Biochemist: What stands out on this target, the DUF6894 domain-containing protein from Pseudomonadota, is a loop phenylalanine with acidic residues close by.
Target sequence: MPMLYFFNIIEGSVEIPDPEGTDLPSWEAAQEEAAAVVRELSREFPGRFGSRSVLEVVTGCGRRVMALPIRGHWYSLT
Starting binder: SLKERIERLLEAIYTDPEEAARLKAEVVREATVAEVEAVFEELKEEFRAVESEEGMRDLINLMLLARRIIRDIRAAQ

Here is the predicted structure of the unmutated complex.
């Protein structure tokens, strides 16, 4: 479903809101975008995000539709 | 310059959505992906040097803005 998706970053009690949002044609496109954003954040800001930091995706109507951990690795993956 | 327009656009997304929409449309119409990427890399390094919570917010929103602009340029082709 085409709609506006906001990619907010939650790190503990701190929230970095997405002020603009991205128009995307579907939930699948939003999932792909969220995954790409998380990869880029991890690459551009190494060591800046704690293990509880998430990228939260919210629609224009305020519905939270997904949340991805930003730091998605470390020793727990081996 | 493209850099100046992107800087104004980043500020406008917080304060003036109508201006932000106008500036983004101009950038999408006039710039290539390569030009946008070059400006984005330059600004990223400038904001990284600031080392503040506001600077990090700006870096993250700059990254999202660049992705949106590049998506819009490609969609227009």
């Amino acid at each position: 479903m085409p709609m506006l998706y906001f990619f907010n970053i939650i790190e503990g009690s701190v929230e970095i809101p997405d002020p603009e949002g991205t128009d995307l044609p579907s939930w699948e496109a939003a999932q792909e975008e969220a995954a790409a954003v998380v990869r880029e954040l991890s690459r551009e800001f190494p060591g800046r995000f704690g293990s509880r930091s998430v990228l939260e995706v919210v629609t224009g109507c305020g519905r939270r539709v997904m949340a991805l951990p930003i730091r998605g690795h470390w020793y727990s993956l081996t | 310059s493209l850099k100046e327009r992107i800087e104004r656009l980043l500020e406008a997304i917080y304060t003036d959505p109508e201006e932000a929409a106008r500036l983004k449309a101009e950038v999408v119409r006039e710039a290539t992906v390569a030009e946008v990427e070059a400006v984005f890399e330059e600004l990223k390094e400038e904001f990284r040097a600031v080392e503040s919570e506001e600077g990090m917010r700006d870096l993250i929103n700059l990254m999202l803005l660049a992705r949106r602009i590049i998506r819009d340029i490609r969609a227009a082709q």
That residue is F45, near E44 and E40. How does the starting design approach it?

Structural biologist: Mostly with helix 4. The binder's L59 and I60 pack on F45, while its K44 and R48, on helix 3, pair with E44. Further along, the binder's K24 and R68 form salt bridges with the target's E20. All of this is computed: a structure prediction model supplies both the poses and the binding outcomes, and no assay has tested them.

Biochemist: Take K24N + M63R first, on helices 2 and 4.

Structural biologist: Predicted binding is reduced, so the start remains the incumbent. K24 loses its salt bridge with the target's E20, and N24 makes no steady contact. R63 still packs on E40 and L41, as M63 does, and adds salt bridges with E40 and E44. The lost charge pair at E20 may cost more than the new ones return, but the mutations are not separated.

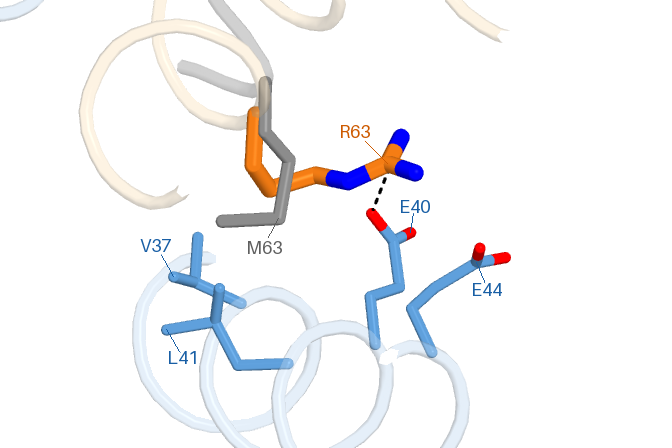
M63R on the binder, with the target's V37, E40, L41 and E44; the old side chain is gray, the new one orange and the target blue. Here and below, any dashes link polar atoms that lie close in one sampled model; the discussion ignores those that don't recur across predictions.

Biochemist: What about L64V + R68W + R71K, all on helix 4?

Structural biologist: This design is expected to be a much weaker binder, and the incumbent stays. In the incumbent, L64 packs on D18 and V37, R68 forms salt bridges with D18 and E20, and R71 pairs with E33. The model gives no reliable pose for the variant, so its contacts can't be read. Tryptophan can't replace arginine's charge, which may contribute.

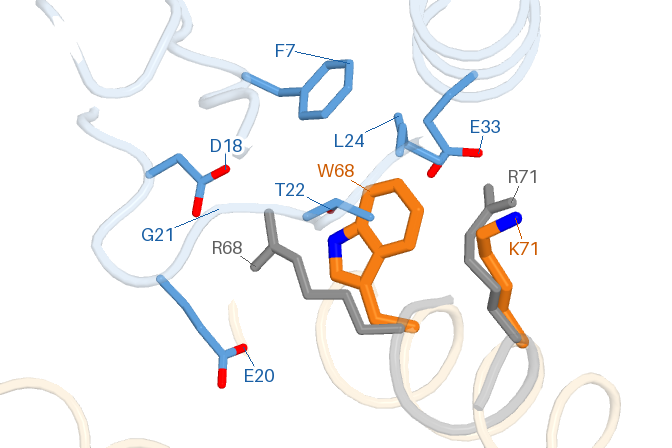
R68W and R71K laid onto the earlier design's pose, with the target's F7, D18, E20, G21, T22, L24 and E33.

Biochemist: Next is I13L + E53L, on helix 1 and at the start of helix 4.

Structural biologist: The pair is expected to enhance affinity and becomes the new incumbent. L13 keeps the packing on P19 and also reaches E20. E53 had no steady contact, whereas L53 packs on V14. A greasy side chain plausibly suits that valine better than a charged one, though the two mutations share the credit.

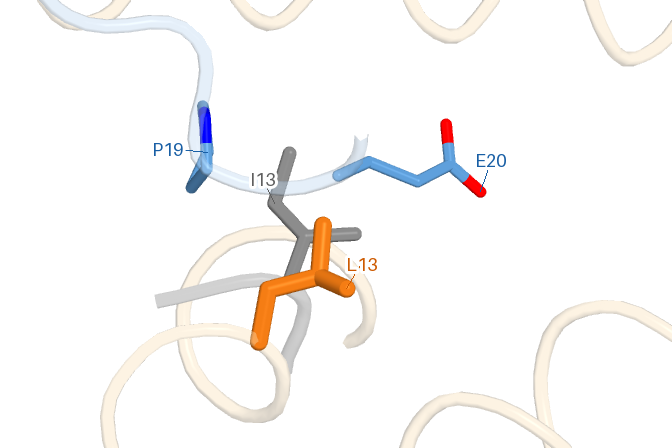
I13L on the binder, with the target's P19 and E20.

Biochemist: Now a single mutation on helix 4, R68E.

Structural biologist: Predicted binding is reduced, and the incumbent is kept. R68 forms salt bridges with the target's D18 and E20 and packs on G21 and T22. E68 loses all of that and places a like charge close to E20. Repulsion there is the likely reason.

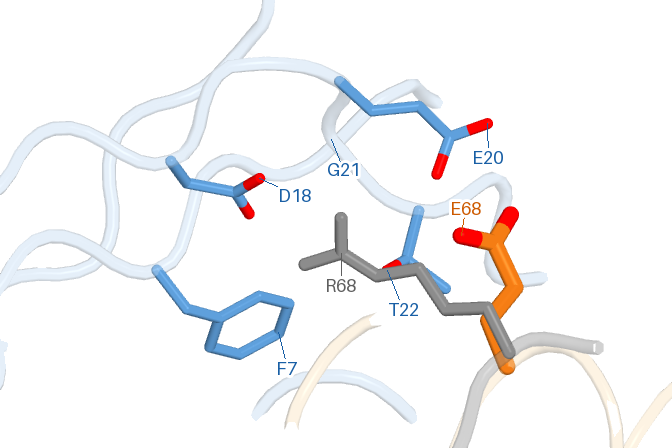
R68E on the binder, with the target's F7, D18, E20, G21 and T22.

Biochemist: Suppose the positive charges stay, as in K24R + R68K, with M56I added on helix 4.

Structural biologist: That design, too, is expected to be a weaker binder, so it is not carried forward. R24 keeps the salt bridge with E20 but loses the packing there. K68 keeps its bridge to E20 and bonds to the backbone of G21, but gives up D18. I56 packs on the target's R48, which M56 hardly contacts. Losing the D18 pair may matter, but three changes together leave the cause open.

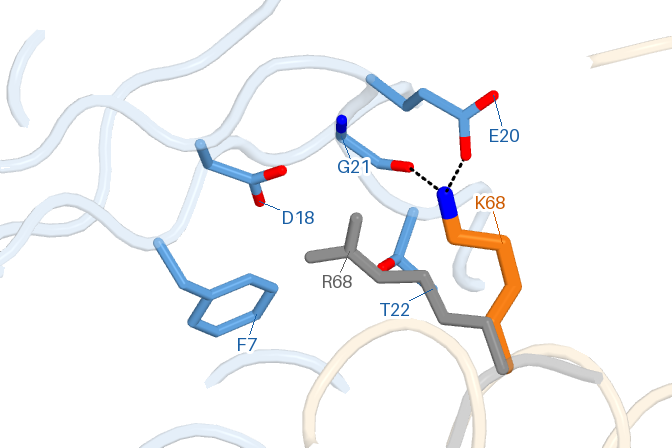
R68K on the binder, with the target's F7, D18, E20, G21 and T22.

Biochemist: And K44R, alone on helix 3?

Structural biologist: It is expected to reduce affinity, and the incumbent holds. R44 retains K44's salt bridge and packing with E44 but loses the packing on F45. Nearby, the binder's F47 also lets go of F45. Since the charge is unchanged, the bulkier arginine may simply fit less well here.

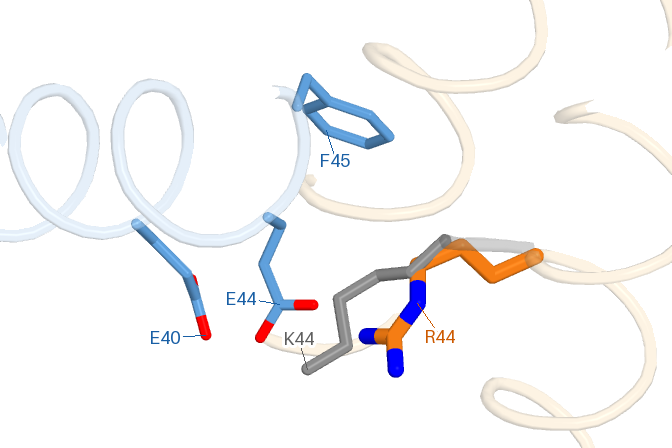
K44R on the binder, with the target's E40, E44 and F45.

Biochemist: Then R67N + R68K, neighbours on helix 4.

Structural biologist: Predicted binding is sharply reduced; the incumbent stays. R67 forms salt bridges with E33 and E40 and packs on V37, next to R68's pairs with D18 and E20. No trustworthy pose emerges for the variant. Asparagine carries no charge to offer E33 or E40, a plausible part of the loss, but the mutations are not tested apart.

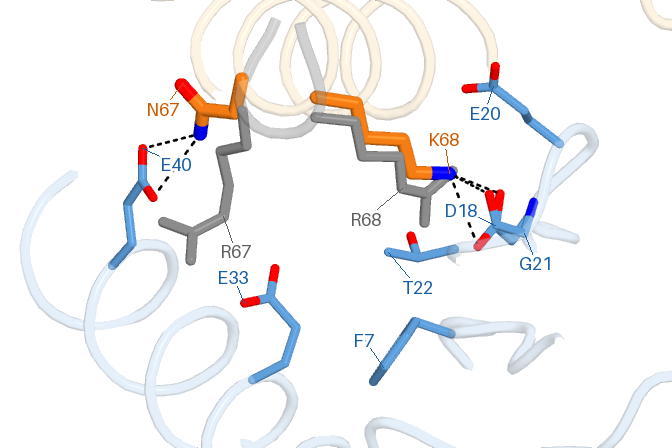
R67N and R68K on the binder, with the target's F7, D18, E20, G21, T22, E33 and E40.

Biochemist: How does K44L + L64Y fare, on helices 3 and 4?

Structural biologist: Predicted binding is essentially unchanged, so the incumbent is not replaced. L44 gives up the salt bridge with E44 and has only slight contact with F45. Y64 hydrogen-bonds to the backbone of F7 and packs on F7, D18 and V37, where L64 packed on V37 alone. The gain at 64 may offset the loss at 44, but that is a guess.

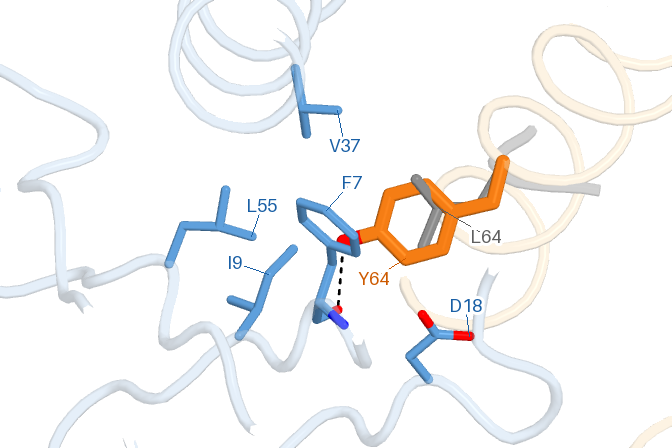
L64Y on the binder, with the target's F7, I9, D18, V37 and L55.

Biochemist: Let's turn to the middle of helix 4, with I60Y.

Structural biologist: I60Y is expected to be a stronger binder, and it becomes the incumbent. I60 packs on the target's I9, I16 and F49. Y60 keeps the two isoleucines, gives up F49 and gains a hydrogen bond to the backbone of F7. Tyrosine plausibly suits the spot because it is both aromatic and polar.

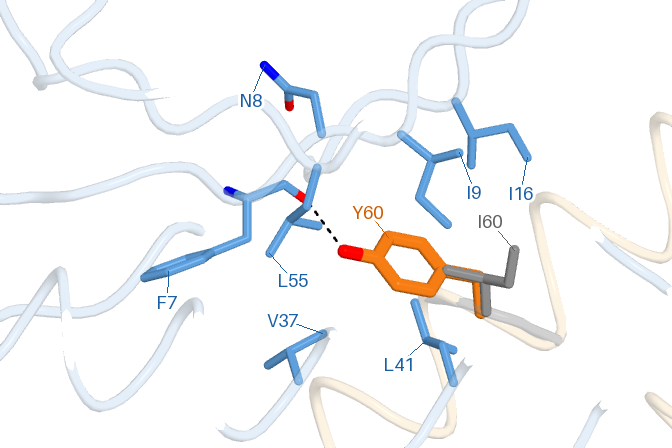
I60Y on the binder, with the target's F7, N8, I9, I16, V37, L41 and L55.

Biochemist: Against that design, what do K24E + N61Q do, on helices 2 and 4?

Structural biologist: They are expected to reduce affinity by a large margin, and the incumbent stays. E24 loses both the packing and the salt bridge K24 has with E20. Q61 still packs on P19 but loses N61's hydrogen bond to the backbone of P17. A negative charge has nothing to pair with at E20, which probably hurts, though Q61 may share the blame.

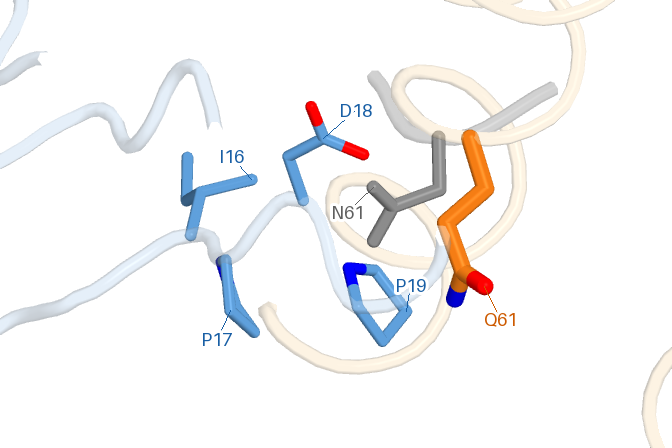
N61Q on the binder, with the target's I16, P17, D18 and P19.

Biochemist: K24E again, this time with R68L.

Structural biologist: A far weaker binder is expected, and the incumbent remains. K24 and R68 both pair with the target's E20, and R68 also pairs with D18. The variant has no dependable pose to compare. Removing two positive charges beside acidic residues is a likely cause, with no way to divide it between them.

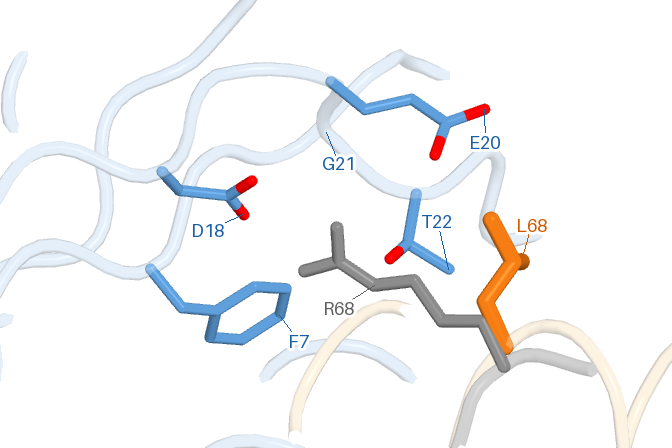
R68L on the binder, with the target's F7, D18, E20, G21 and T22.

Biochemist: Now three at once: K44F on helix 3, with Y60T + R68H on helix 4.

Structural biologist: Predicted binding falls steeply, so nothing is carried forward. F44 packs on F45 but loses the salt bridge with E44. T60 keeps only I9, without Y60's hydrogen bond or its hold on I16. H68 hydrogen-bonds to E20 and T22 but forms no salt bridges. Lost charge pairing may explain part of this, but no single mutation can be blamed.

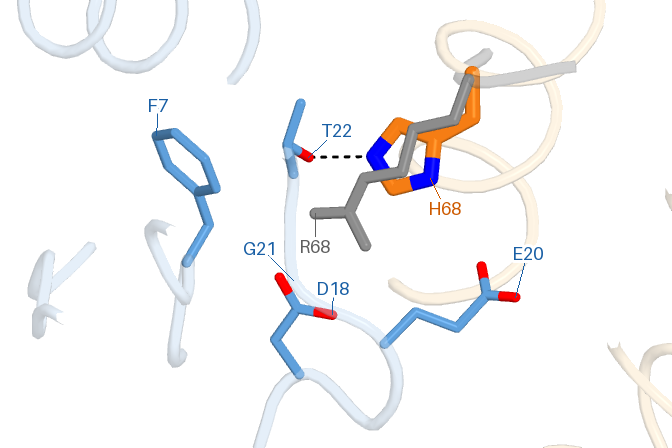
R68H on the binder, with the target's F7, D18, E20, G21 and T22.

Biochemist: L13K puts a positive charge on helix 1, near E20. What happens?

Structural biologist: It is expected to be a much weaker binder, and the incumbent stands. K13 does form a salt bridge with E20 and still packs on it. Yet K24 and L65 lose their packing on E20, and N61 loses its bond to the backbone of P17. The new lysine may disturb its neighbours, but the contacts don't fully explain so large a drop.

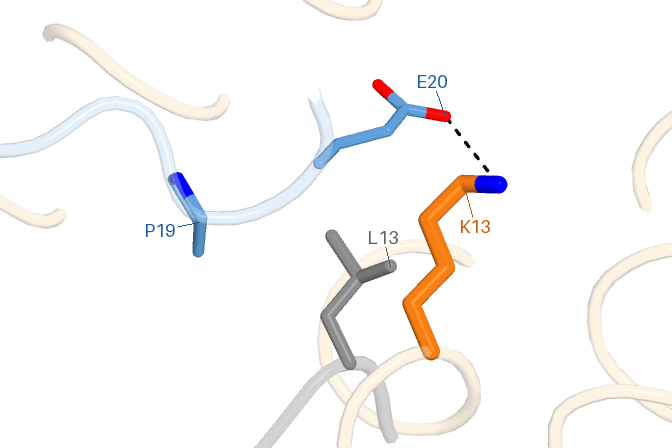
L13K on the binder, with the target's P19 and E20.

Biochemist: And K24Y + R48M, on helices 2 and 3?

Structural biologist: Affinity is expected to drop heavily, leaving the incumbent in place. The binder's R48 pairs with E44, hydrogen-bonds to that residue's backbone and packs on F45, while K24 pairs with E20. The variant's pose is too uncertain to read. Both mutations remove a positive charge that faces a glutamate, a reasonable but unseparated explanation.

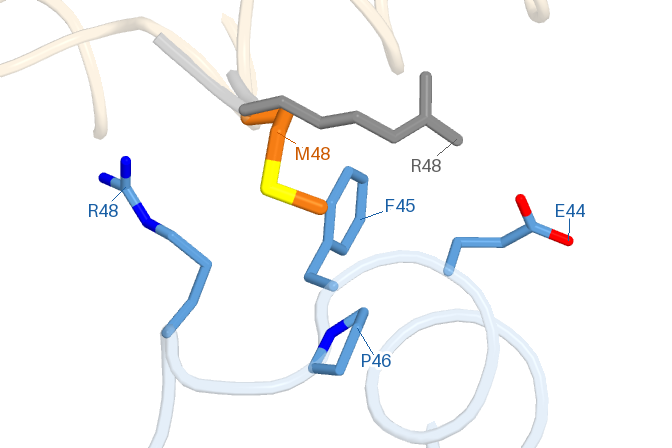
R48M on the binder, with the target's E44, F45, P46 and R48.

Biochemist: Back to helix 4 for R67E alone.

Structural biologist: Predicted binding is reduced, and the incumbent is unchanged. R67 has salt bridges with the target's E33 and E40. E67 loses both and sits close to E40 with the same charge, so repulsion is the likely problem.

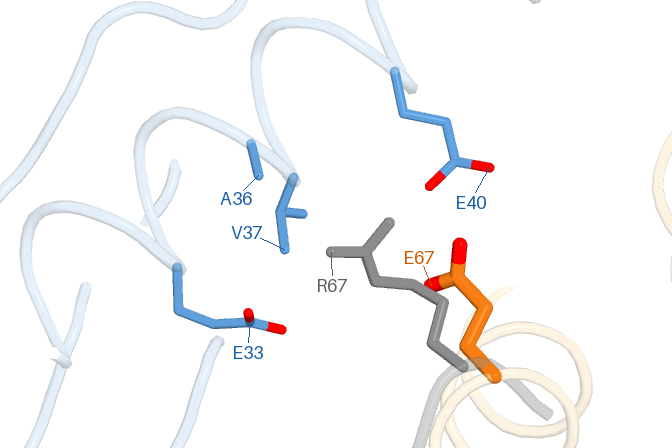
R67E on the binder, with the target's E33, A36, V37 and E40.

Biochemist: Next, V33I + F40K on helix 3, with I70L on helix 4.

Structural biologist: Together they are expected to enhance affinity, and this design becomes the incumbent. F40 packs on the target's E40; K40 forms a salt bridge with it instead, and K44 now pairs with E40 too. Positions 33 and 70 have no steady contact before or after. The new charge pair is the visible candidate, but the credit stays shared.

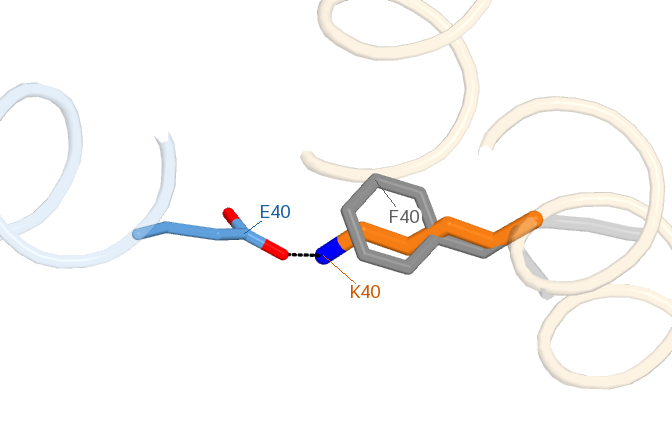
F40K on the binder, with the target's E40.

Biochemist: Where does that leave the best design?

Structural biologist: That last design is the best overall, and is predicted to bind far more strongly than the start.
Final binder: SLKERIERLLEALYTDPEEAARLKAEVVREATIAEVEAVKEELKEEFRAVESLEGMRDLYNLMLLARRILRDIRAAQ

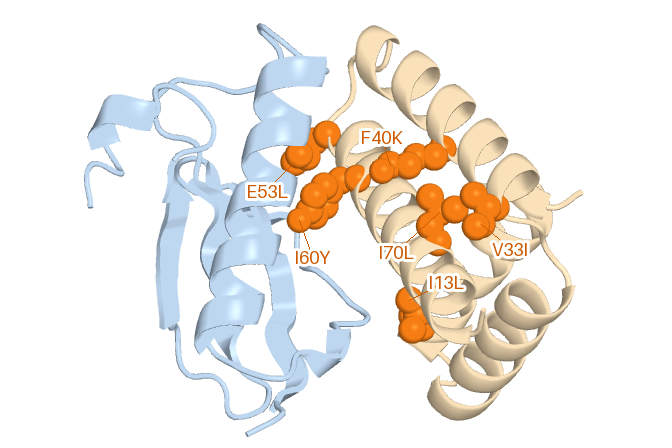
The whole final complex, with the target in pale blue, the binder in pale orange and the side chains that differ from the start as orange spheres.

Biochemist: So what does this target want from a binder?

Structural biologist: The predictions favor positive side chains facing its acidic residues. On the binder, R68 serves D18 and E20, and R67 serves E33 and E40; a glutamate at either is unfavorable on its own. Every replacement tried at 68, even lysine, sits in a design predicted to be weaker. K24 and R48 look worth keeping for E20 and E44, though they were only changed alongside other residues. K44 is preferred to arginine, yet leucine there was tolerated alongside Y64.

Biochemist: And the uncharged positions?

Structural biologist: Tyrosine is favored at 60, over I9 and I16 and within reach of F7's backbone. Leucine suits 13, by P19 and E20, where lysine is strongly disfavored, so extra positive charge is not always welcome. L53 beside V14 and I16, K40 facing E40, and N61 near P17 and P19 also look useful, but their evidence comes from combined mutations. Above all, avoid negative charge facing E20 or E40.